Tuning a nanobody against CutA, replacement by replacement

The target is the divalent-cation tolerance protein CutA from Acidobacteriota: MKSEAIVVLTTAPNIKEGETLAQKIIKSKLAACVQVLPPMKSFYWWENDVQIDSEHLLLIKTLSVKFSELKEFIQANHSYDVPEIIALKASDVAENYLVWMKNYLSE

The starting binder is a nanobody (VHH): QVQLQESGGGLVQPGGSLRLSCAASGSSFSIGPMGWYRQAPGKQREQVATITSGGTTFYADSVKGRFTISRDNAKNTVYLQMNSLKPEDTAVYYCNALVYDSLGGSTKSWGQGTQVTVSS

The two are predicted to dock like this:
């Protein structure tokens, strides 16, 4: 059986923006859990050069059915013009954790 | 090219109400999230409210409980019902939308703004 759960990756430029976005996502019932990781360096191609930034990764635990709304919510509420928004399918999820996620995200 | 046109601004007394509308027009486009922002003289533009195409909303703390954002997806129109208006709500109000093209790209589009003035 395919898993219904996904982890969505996005980033934030500082801890305050990351925590604010995380709270908005949870309170809007768009994810069951959001982790904001410590600072990391990001290397990416922009304006014909390699850019180096310090950012925070957000790990957003949610269900596949929430992705479209979550994506739009992040796009509308993110400080970046083109925020990273990447969904990874969970191959397996421990049953009690999946039930917990579904209970919070149920309509 | 997608164009956004705001309407419904004007002069209103404190405690009054206004309803802003913003319609998206153009060809070959799909509209994602839409929102309302405002800019008072000498201040930075600030987010007021946003709404996803599925209806998930966000409100700035300063307007929560007084303003309501809604949209009509068939008309590509977003609305802002502003109740219990205060002088502090005086600003130019801008709508925006994330517009998807047929190649999967996206661009934020902004309206030209509508003036809201709250004074006695």
């Amino acid at each position: 059986m395919k898993s219904e759960a996904i982890v969505v990756l996005t980033t934030a430029p500082n801890i305050k923006e990351g925590e604010t976005l995380a709270q908005k996502i949870i309170k809007s019932k768009l994810a069951a859990c959001v982790q904001v990781l410590p600072p990391m360096k990001s290397f990416y191609w922009w304006e014909n050069d390699v850019q180096i930034d310090s950012e925070h990764l957000l790990l957003i635990k949610t269900l596949s059915v929430k992705f479209s709304e979550l994506k739009e919510f992040i796009q509308a509420n993110h400080s970046y013009d083109v925020p990273e928004i990447i969904a990874l399918k969970a191959s397996d999820v421990a049953e009690n954790y999946l039930v917990w996620m579904k209970n919070y995200l149920s309509e | 090219q997608v164009q956004l046109q705001e309407s419904g601004g004007g002069l209103v007394q404190p405690g009054g109400s206004l309803r802003l509308s913003c319609a998206a027009s153009g060809s070959s486009f799909s509209i994602g999230p839409m929102g309302w922002y405002r800019q008072a003289p000498g201040k930075q533009r600030e987010q007021v409210a946003t709404i996803t195409s599925g209806g998930t909303t966000f409100y700035a703390d300063s307007v929560k409980g007084r303003f309501t954002i809604s949209r009509d997806n068939a008309k590509n129109t977003v609305y802002l019902q502003m109740n219990s208006l205060k002088p502090e709500d005086t600003a130019v109000y801008y709508c925006n939308a994330l517009v998807y093209d047929s190649l999967g790209g996206s661009t934020k589009s902004w309206g030209q703004g509508t003036q809201v003035t709250v004074s006695s």

The site on CutA is mostly helical. One stretch supplies the acidic Glu69 and Glu72, the nonpolar Phe73 and Ala76, and the polar Gln75 and Asn77, while another contributes Lys24, Lys27 and Leu30. The nanobody meets this surface largely through CDR2, with help from CDR1, CDR3 and the framework. Numbering runs sequentially along each chain and follows no antibody scheme.

All structures and changes in binding here come from computation, not experiment. Each mutant is made from, and compared with, the best design so far, which I call the parent.

The first mutant combines p.Gly32His and p.Tyr100Met, and computed binding goes down sharply. In the parent, Gly32 of CDR1 only grazes CutA's Glu72, while Tyr100 of CDR3 hydrogen bonds to CutA's Gln75. The mutant cannot be placed reliably on the target, so there are no new contacts to inspect. Histidine adds bulk where there was no side chain, and methionine lacks the tyrosine hydroxyl, but this pair cannot separate the two effects.

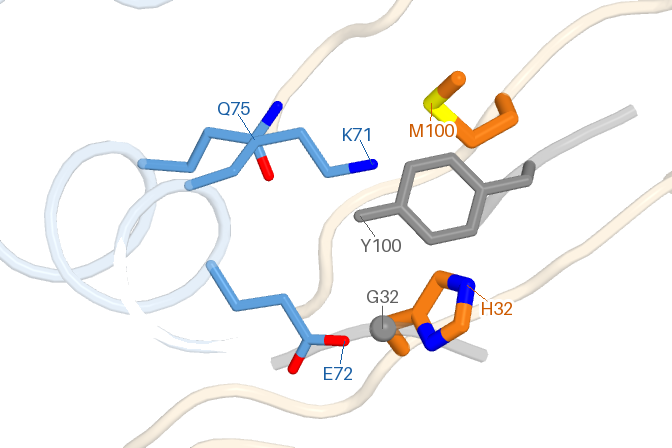
The nanobody replacements p.Gly32His and p.Tyr100Met, with old side chains in gray, new ones in orange, and CutA's Lys71, Glu72 and Gln75 in blue. In every panel, a dashed line is a polar contact in that particular model; the description keeps to bonds found in a majority of the models.

In CDR2, p.Ser53Thr leaves computed binding about where it was. Serine hydrogen bonds to the target's Glu72 through both backbone and side chain. Threonine keeps both bonds and, with its extra methyl group, also rests against that glutamate. Preserving the hydroxyl probably explains the tolerance, but the added contact brings no clear benefit and the parent stays.

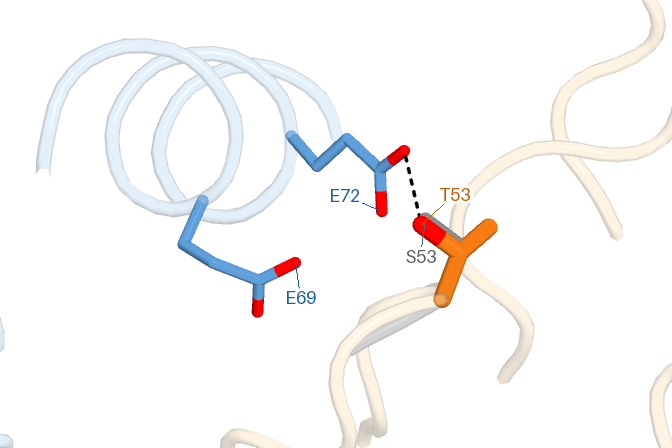
The p.Ser53Thr replacement beside CutA's Glu69 and Glu72.

On its own, p.Gly32Val is predicted to be very harmful. Glycine's glancing contact with the target's Glu72 gives way to a complex with no dependable arrangement. Since glycine contributes so little directly, I suspect that CDR1 needs either its small size or a backbone conformation that a branched residue adopts poorly.

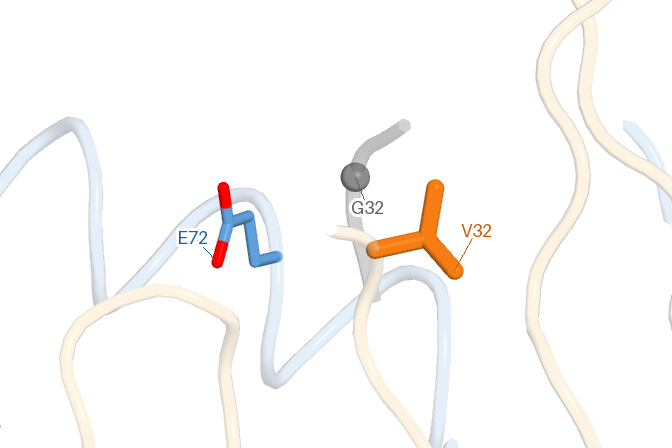
The p.Gly32Val replacement with CutA's Glu72.

The p.Thr50Ile mutant outperforms the parent in silico. This CDR2 threonine sits against the target's Ala76, whereas isoleucine leans on Phe73. A larger, fully nonpolar side chain is a plausible better partner for that aromatic ring. Elsewhere, the nanobody's Lys108 in CDR3 gains a hydrogen bond to the backbone of CutA's His78, which may also contribute. Ile50 is carried forward.

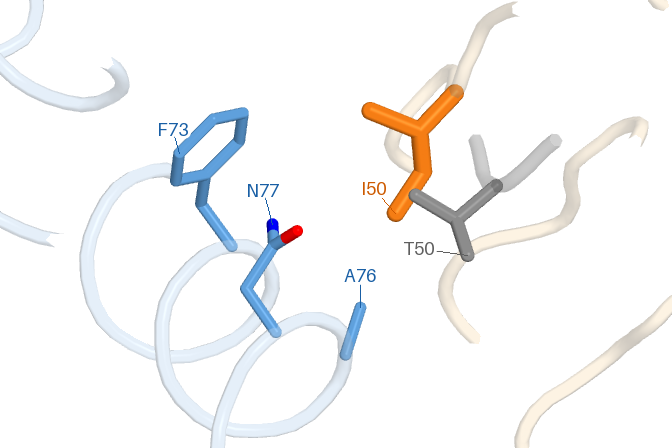
The p.Thr50Ile replacement near CutA's Phe73, Ala76 and Asn77.

Made on this new parent, p.Gly32Ala is expected to reduce affinity. Glycine brushes the target's Glu72, and alanine holds no lasting contact with CutA. The penalty is milder than with valine, yet even a methyl group appears unwelcome. So faint a contact hardly explains the loss, which again suggests an effect on loop shape or available room. Gly32 stays.

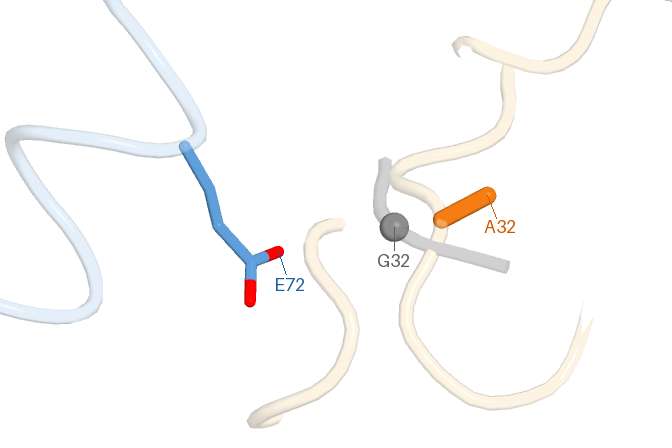
The p.Gly32Ala replacement with CutA's Glu72.

With p.Ile50Met, computed binding is essentially unchanged. Isoleucine contacts the target's Phe73, and the longer, more flexible methionine reaches both Phe73 and Ala76. Meanwhile, the nanobody's Thr52 loses its own contact with Phe73, so gain and loss may cancel. Either hydrophobic residue seems to suit this patch, and the parent keeps isoleucine.

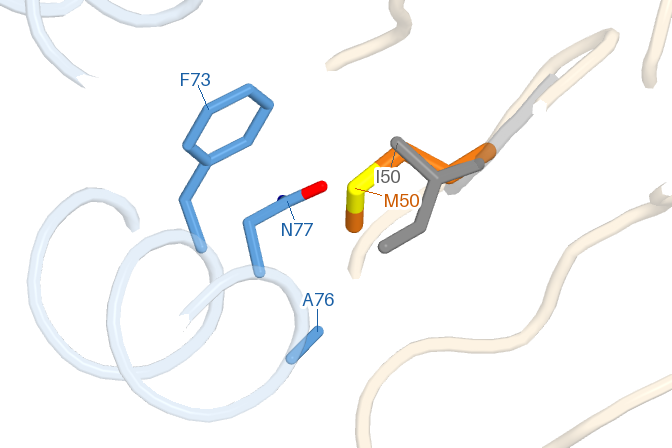
The p.Ile50Met replacement near CutA's Phe73, Ala76 and Asn77.

A CDR2 mutant carrying p.Gly54Ile and p.Thr56Phe badly underperforms in silico. In the parent, both positions hydrogen bond to the target's Glu69, Gly54 through its backbone and Thr56 through backbone and side chain, and Thr56 also touches CutA's Leu30. No trustworthy complex emerges for the mutant. Isoleucine could distort the turn, and phenylalanine removes a hydroxyl that serves the carboxylate, but neither can be blamed individually.

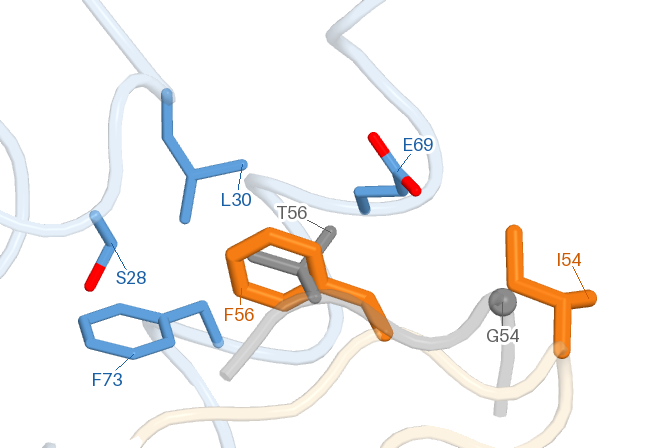
The p.Gly54Ile and p.Thr56Phe replacements with CutA's Ser28, Leu30, Glu69 and Phe73.

Pairing p.Gly32His with p.Ile50Val is expected to reduce affinity greatly. The parent's light touch from Gly32 on the target's Glu72 and its packing of Ile50 against Phe73 have no readable counterparts, because the mutant's placement is uncertain. Valine shortens the hydrophobic reach at position 50. The single replacements at position 32 make histidine the stronger suspect, although valine is not tested alone.

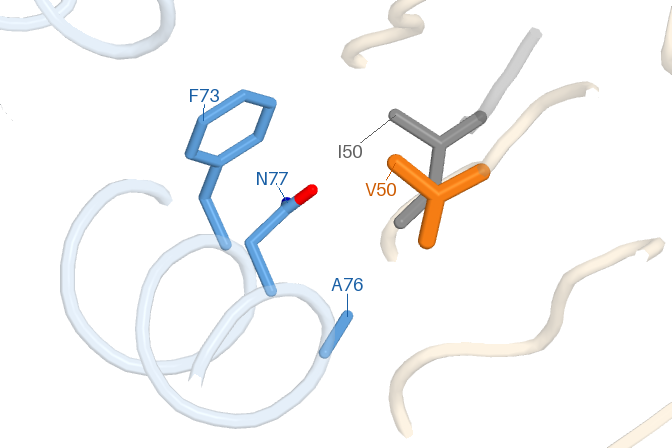
The p.Ile50Val replacement near CutA's Phe73, Ala76 and Asn77.

Computed binding falls steeply with p.Thr52Asp. This CDR2 threonine is central, hydrogen bonding to the target's Glu69 while nestling against Glu72 and Phe73. The aspartate mutant finds no convincing way to sit on CutA. The likely reason is electrostatic: a hydroxyl that can donate a hydrogen bond becomes a negative charge next to two glutamates.

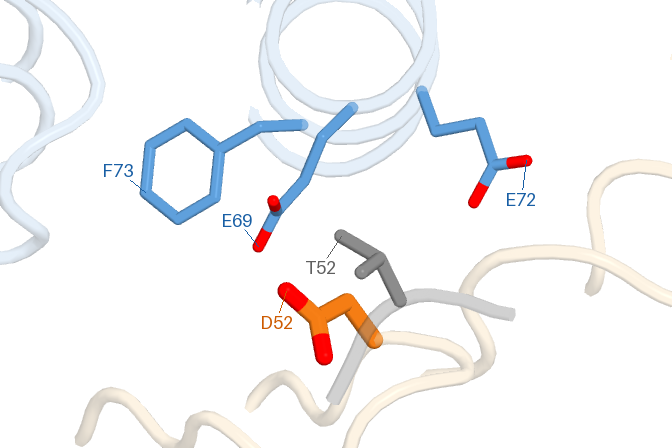
The p.Thr52Asp replacement among CutA's Glu69, Glu72 and Phe73.

Together, p.Ser53Thr and p.Thr56Tyr are expected to enhance affinity. Thr53 again preserves serine's hydrogen bonds to the target's Glu72 and adds packing there. Tyr56 gives up threonine's hydrogen bonds to Glu69, but it keeps the Leu30 contact, lies against CutA's Lys66 and Glu69, and hydrogen bonds to Lys66. Tyrosine suits such a surface, since its ring can cover the aliphatic stems of charged residues while its hydroxyl meets a polar tip. Because p.Ser53Thr alone is neutral on an earlier parent, tyrosine probably drives the gain, though the two could cooperate. Both are carried forward.

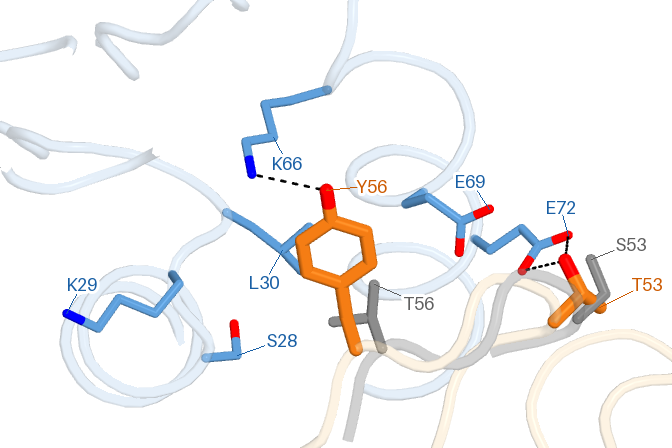
The p.Ser53Thr and p.Thr56Tyr replacements with CutA's Ser28, Lys29, Leu30, Lys66, Glu69 and Glu72.

In CDR1, p.Pro33Ala is predicted to be helpful. Proline rests on the target's Glu72 and Ala76. Alanine lets go of Ala76, stays against Glu72 and adds a backbone hydrogen bond to it. Proline has no amide hydrogen to donate, so freeing that backbone group beside a carboxylate is a natural explanation. The nanobody's Leu98 also gains contact with Glu72, while its Lys108 loses a hydrogen bond to the backbone of Ala76. This mutant becomes the parent.

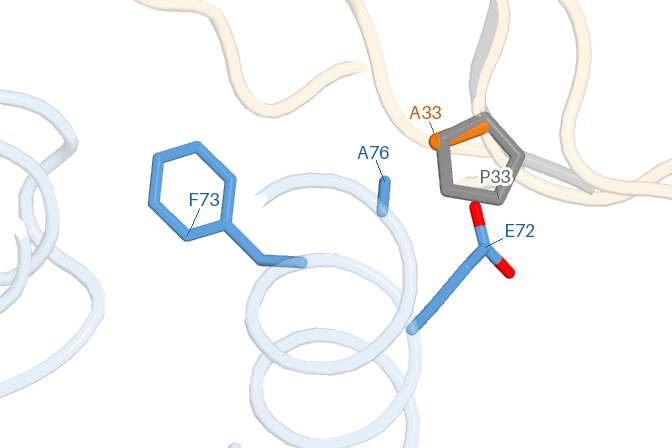
The p.Pro33Ala replacement beside CutA's Glu72, Phe73 and Ala76.

The combination of p.Gly54Val and p.Tyr100Phe sends computed binding far down. Val54 retains glycine's backbone hydrogen bond to the target's Glu69 and adds packing against it. Phe100 loses tyrosine's hydrogen bond to CutA's Gln75 and now scarcely reaches that residue. The missing hydroxyl is the visible loss, but valine could strain a glycine turn without breaking any contact, so the cause remains open.

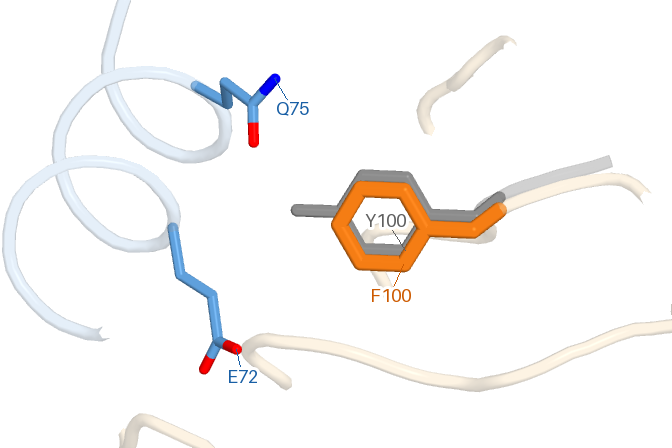
The p.Tyr100Phe replacement with CutA's Glu72 and Gln75.

The CDR2 replacement p.Gly55Asn is predicted to be harmless, with no real gain. Glycine only skims the target's Glu69, and asparagine makes no persistent contact. Asparagine often accommodates backbone angles favored by glycine, which may help here, and its side chain seems to stay clear of the interface. The parent is retained.

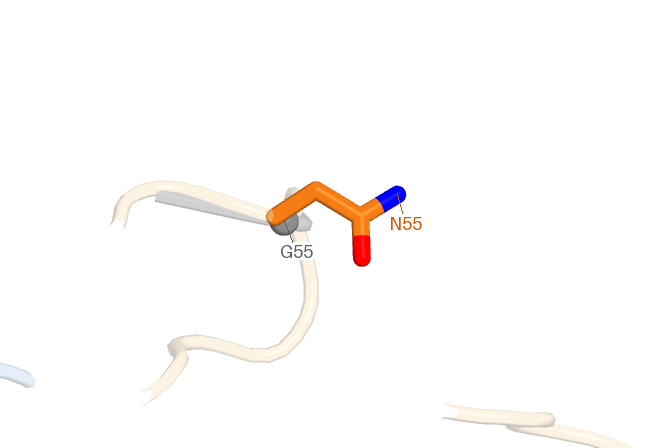
The p.Gly55Asn replacement, with no CutA residue close enough to be drawn.

The p.Tyr100Ile mutant performs about as well as the parent in silico. Tyrosine both touches and hydrogen bonds to the target's Gln75, whereas isoleucine has no stable partner on CutA. That interaction therefore looks dispensable, which shifts suspicion for the earlier p.Gly54Val and p.Tyr100Phe result toward the valine, without proving it. Tyr100 remains in the parent.

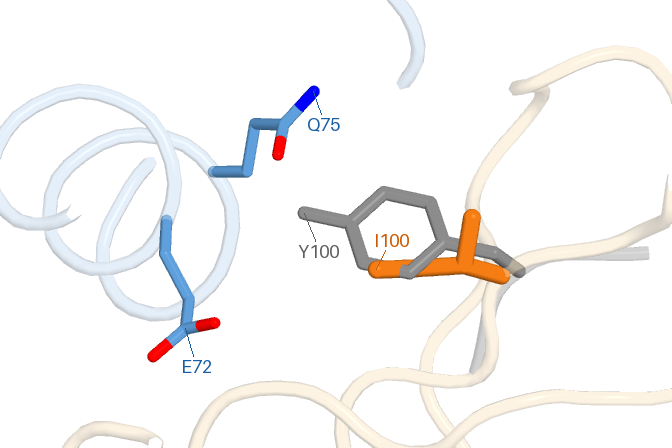
The p.Tyr100Ile replacement with CutA's Glu72 and Gln75.

Combining p.Ser30Thr with p.Phe58Trp makes little difference to predicted affinity. Position 30 in CDR1 has no steady hold on the target with either residue. At position 58 in CDR2, tryptophan lies against CutA's Lys24, Lys27 and Phe73, just as phenylalanine does. Either ring can presumably cover the lysine stems and meet the target's aromatic ring, and the larger one finds no new partner. Neither replacement is kept.

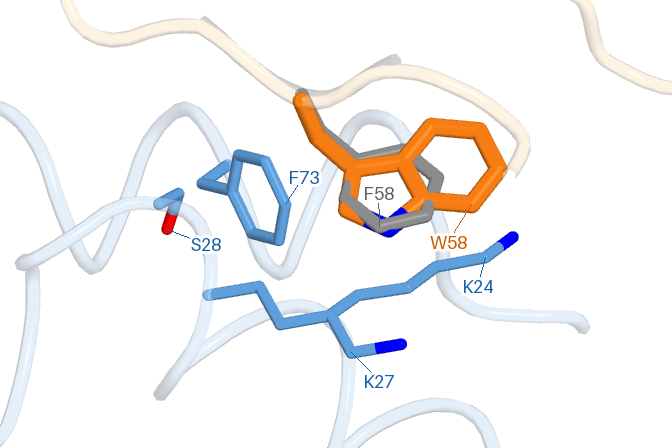
The p.Phe58Trp replacement near CutA's Lys24, Lys27, Ser28 and Phe73.

A mutant with p.Ala33His and p.Phe58Gln is predicted to be severely impaired. In the parent, Ala33 fits against the target's Glu72 and bonds to it through the backbone, while Phe58 covers Lys24, Lys27 and Phe73. The mutant yields no reliable bound structure. Histidine may crowd a spot that suits alanine, and glutamine gives up an aromatic surface, so either or both could be responsible.

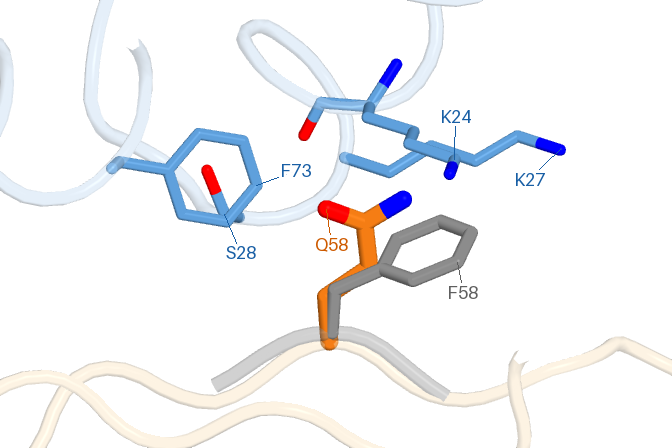
The p.Phe58Gln replacement, laid onto the parent's pose, with CutA's Lys24, Lys27, Ser28 and Phe73.

The best design overall carries p.Pro33Ala, p.Thr50Ile, p.Ser53Thr and p.Thr56Tyr. It far outperforms the starting nanobody in silico, and its interface is modelled with confidence.

Its sequence is: QVQLQESGGGLVQPGGSLRLSCAASGSSFSIGAMGWYRQAPGKQREQVAIITTGGYTFYADSVKGRFTISRDNAKNTVYLQMNSLKPEDTAVYYCNALVYDSLGGSTKSWGQGTQVTVSS

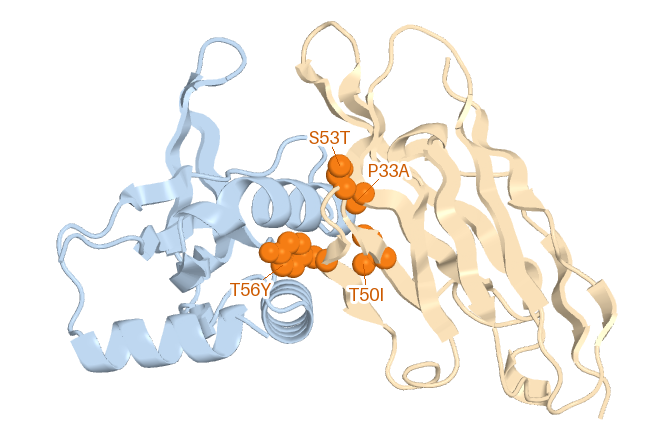
The whole final complex, with CutA in pale blue, the nanobody in pale orange, and side chains that differ from the start as orange spheres.

The predictions favor a binder that offers hydrogen bond donors to CutA's Glu69 and Glu72 and nonpolar surface to its Phe73. On the nanobody, the donors are the hydroxyls of Thr52 and of threonine or serine at 53, plus the backbones of Ala33, Thr53 and Gly54. The nonpolar surface comes from isoleucine or methionine at 50 and an aromatic ring at 58, while tyrosine at 56 extends the interface across the target's Leu30 and Lys66.

Around that core, the nanobody's Gln47 hydrogen bonds to CutA's Lys24 and Asn77, its Asp61 forms a salt bridge with Lys27, its Leu98 contacts Glu72 and Gln75, and its Lys108 engages Ala76 and the His78 backbone. None of these four is varied, so their importance is untested. Nanobody positions 30, 55 and 100 each accept a replacement with little predicted effect.

The predictions argue most directly against adding a side chain at nanobody position 32 or a negative charge at 52. Branched residues at 54, histidine at 33 and glutamine at 58 are also best avoided, although the evidence against them comes only from double mutants.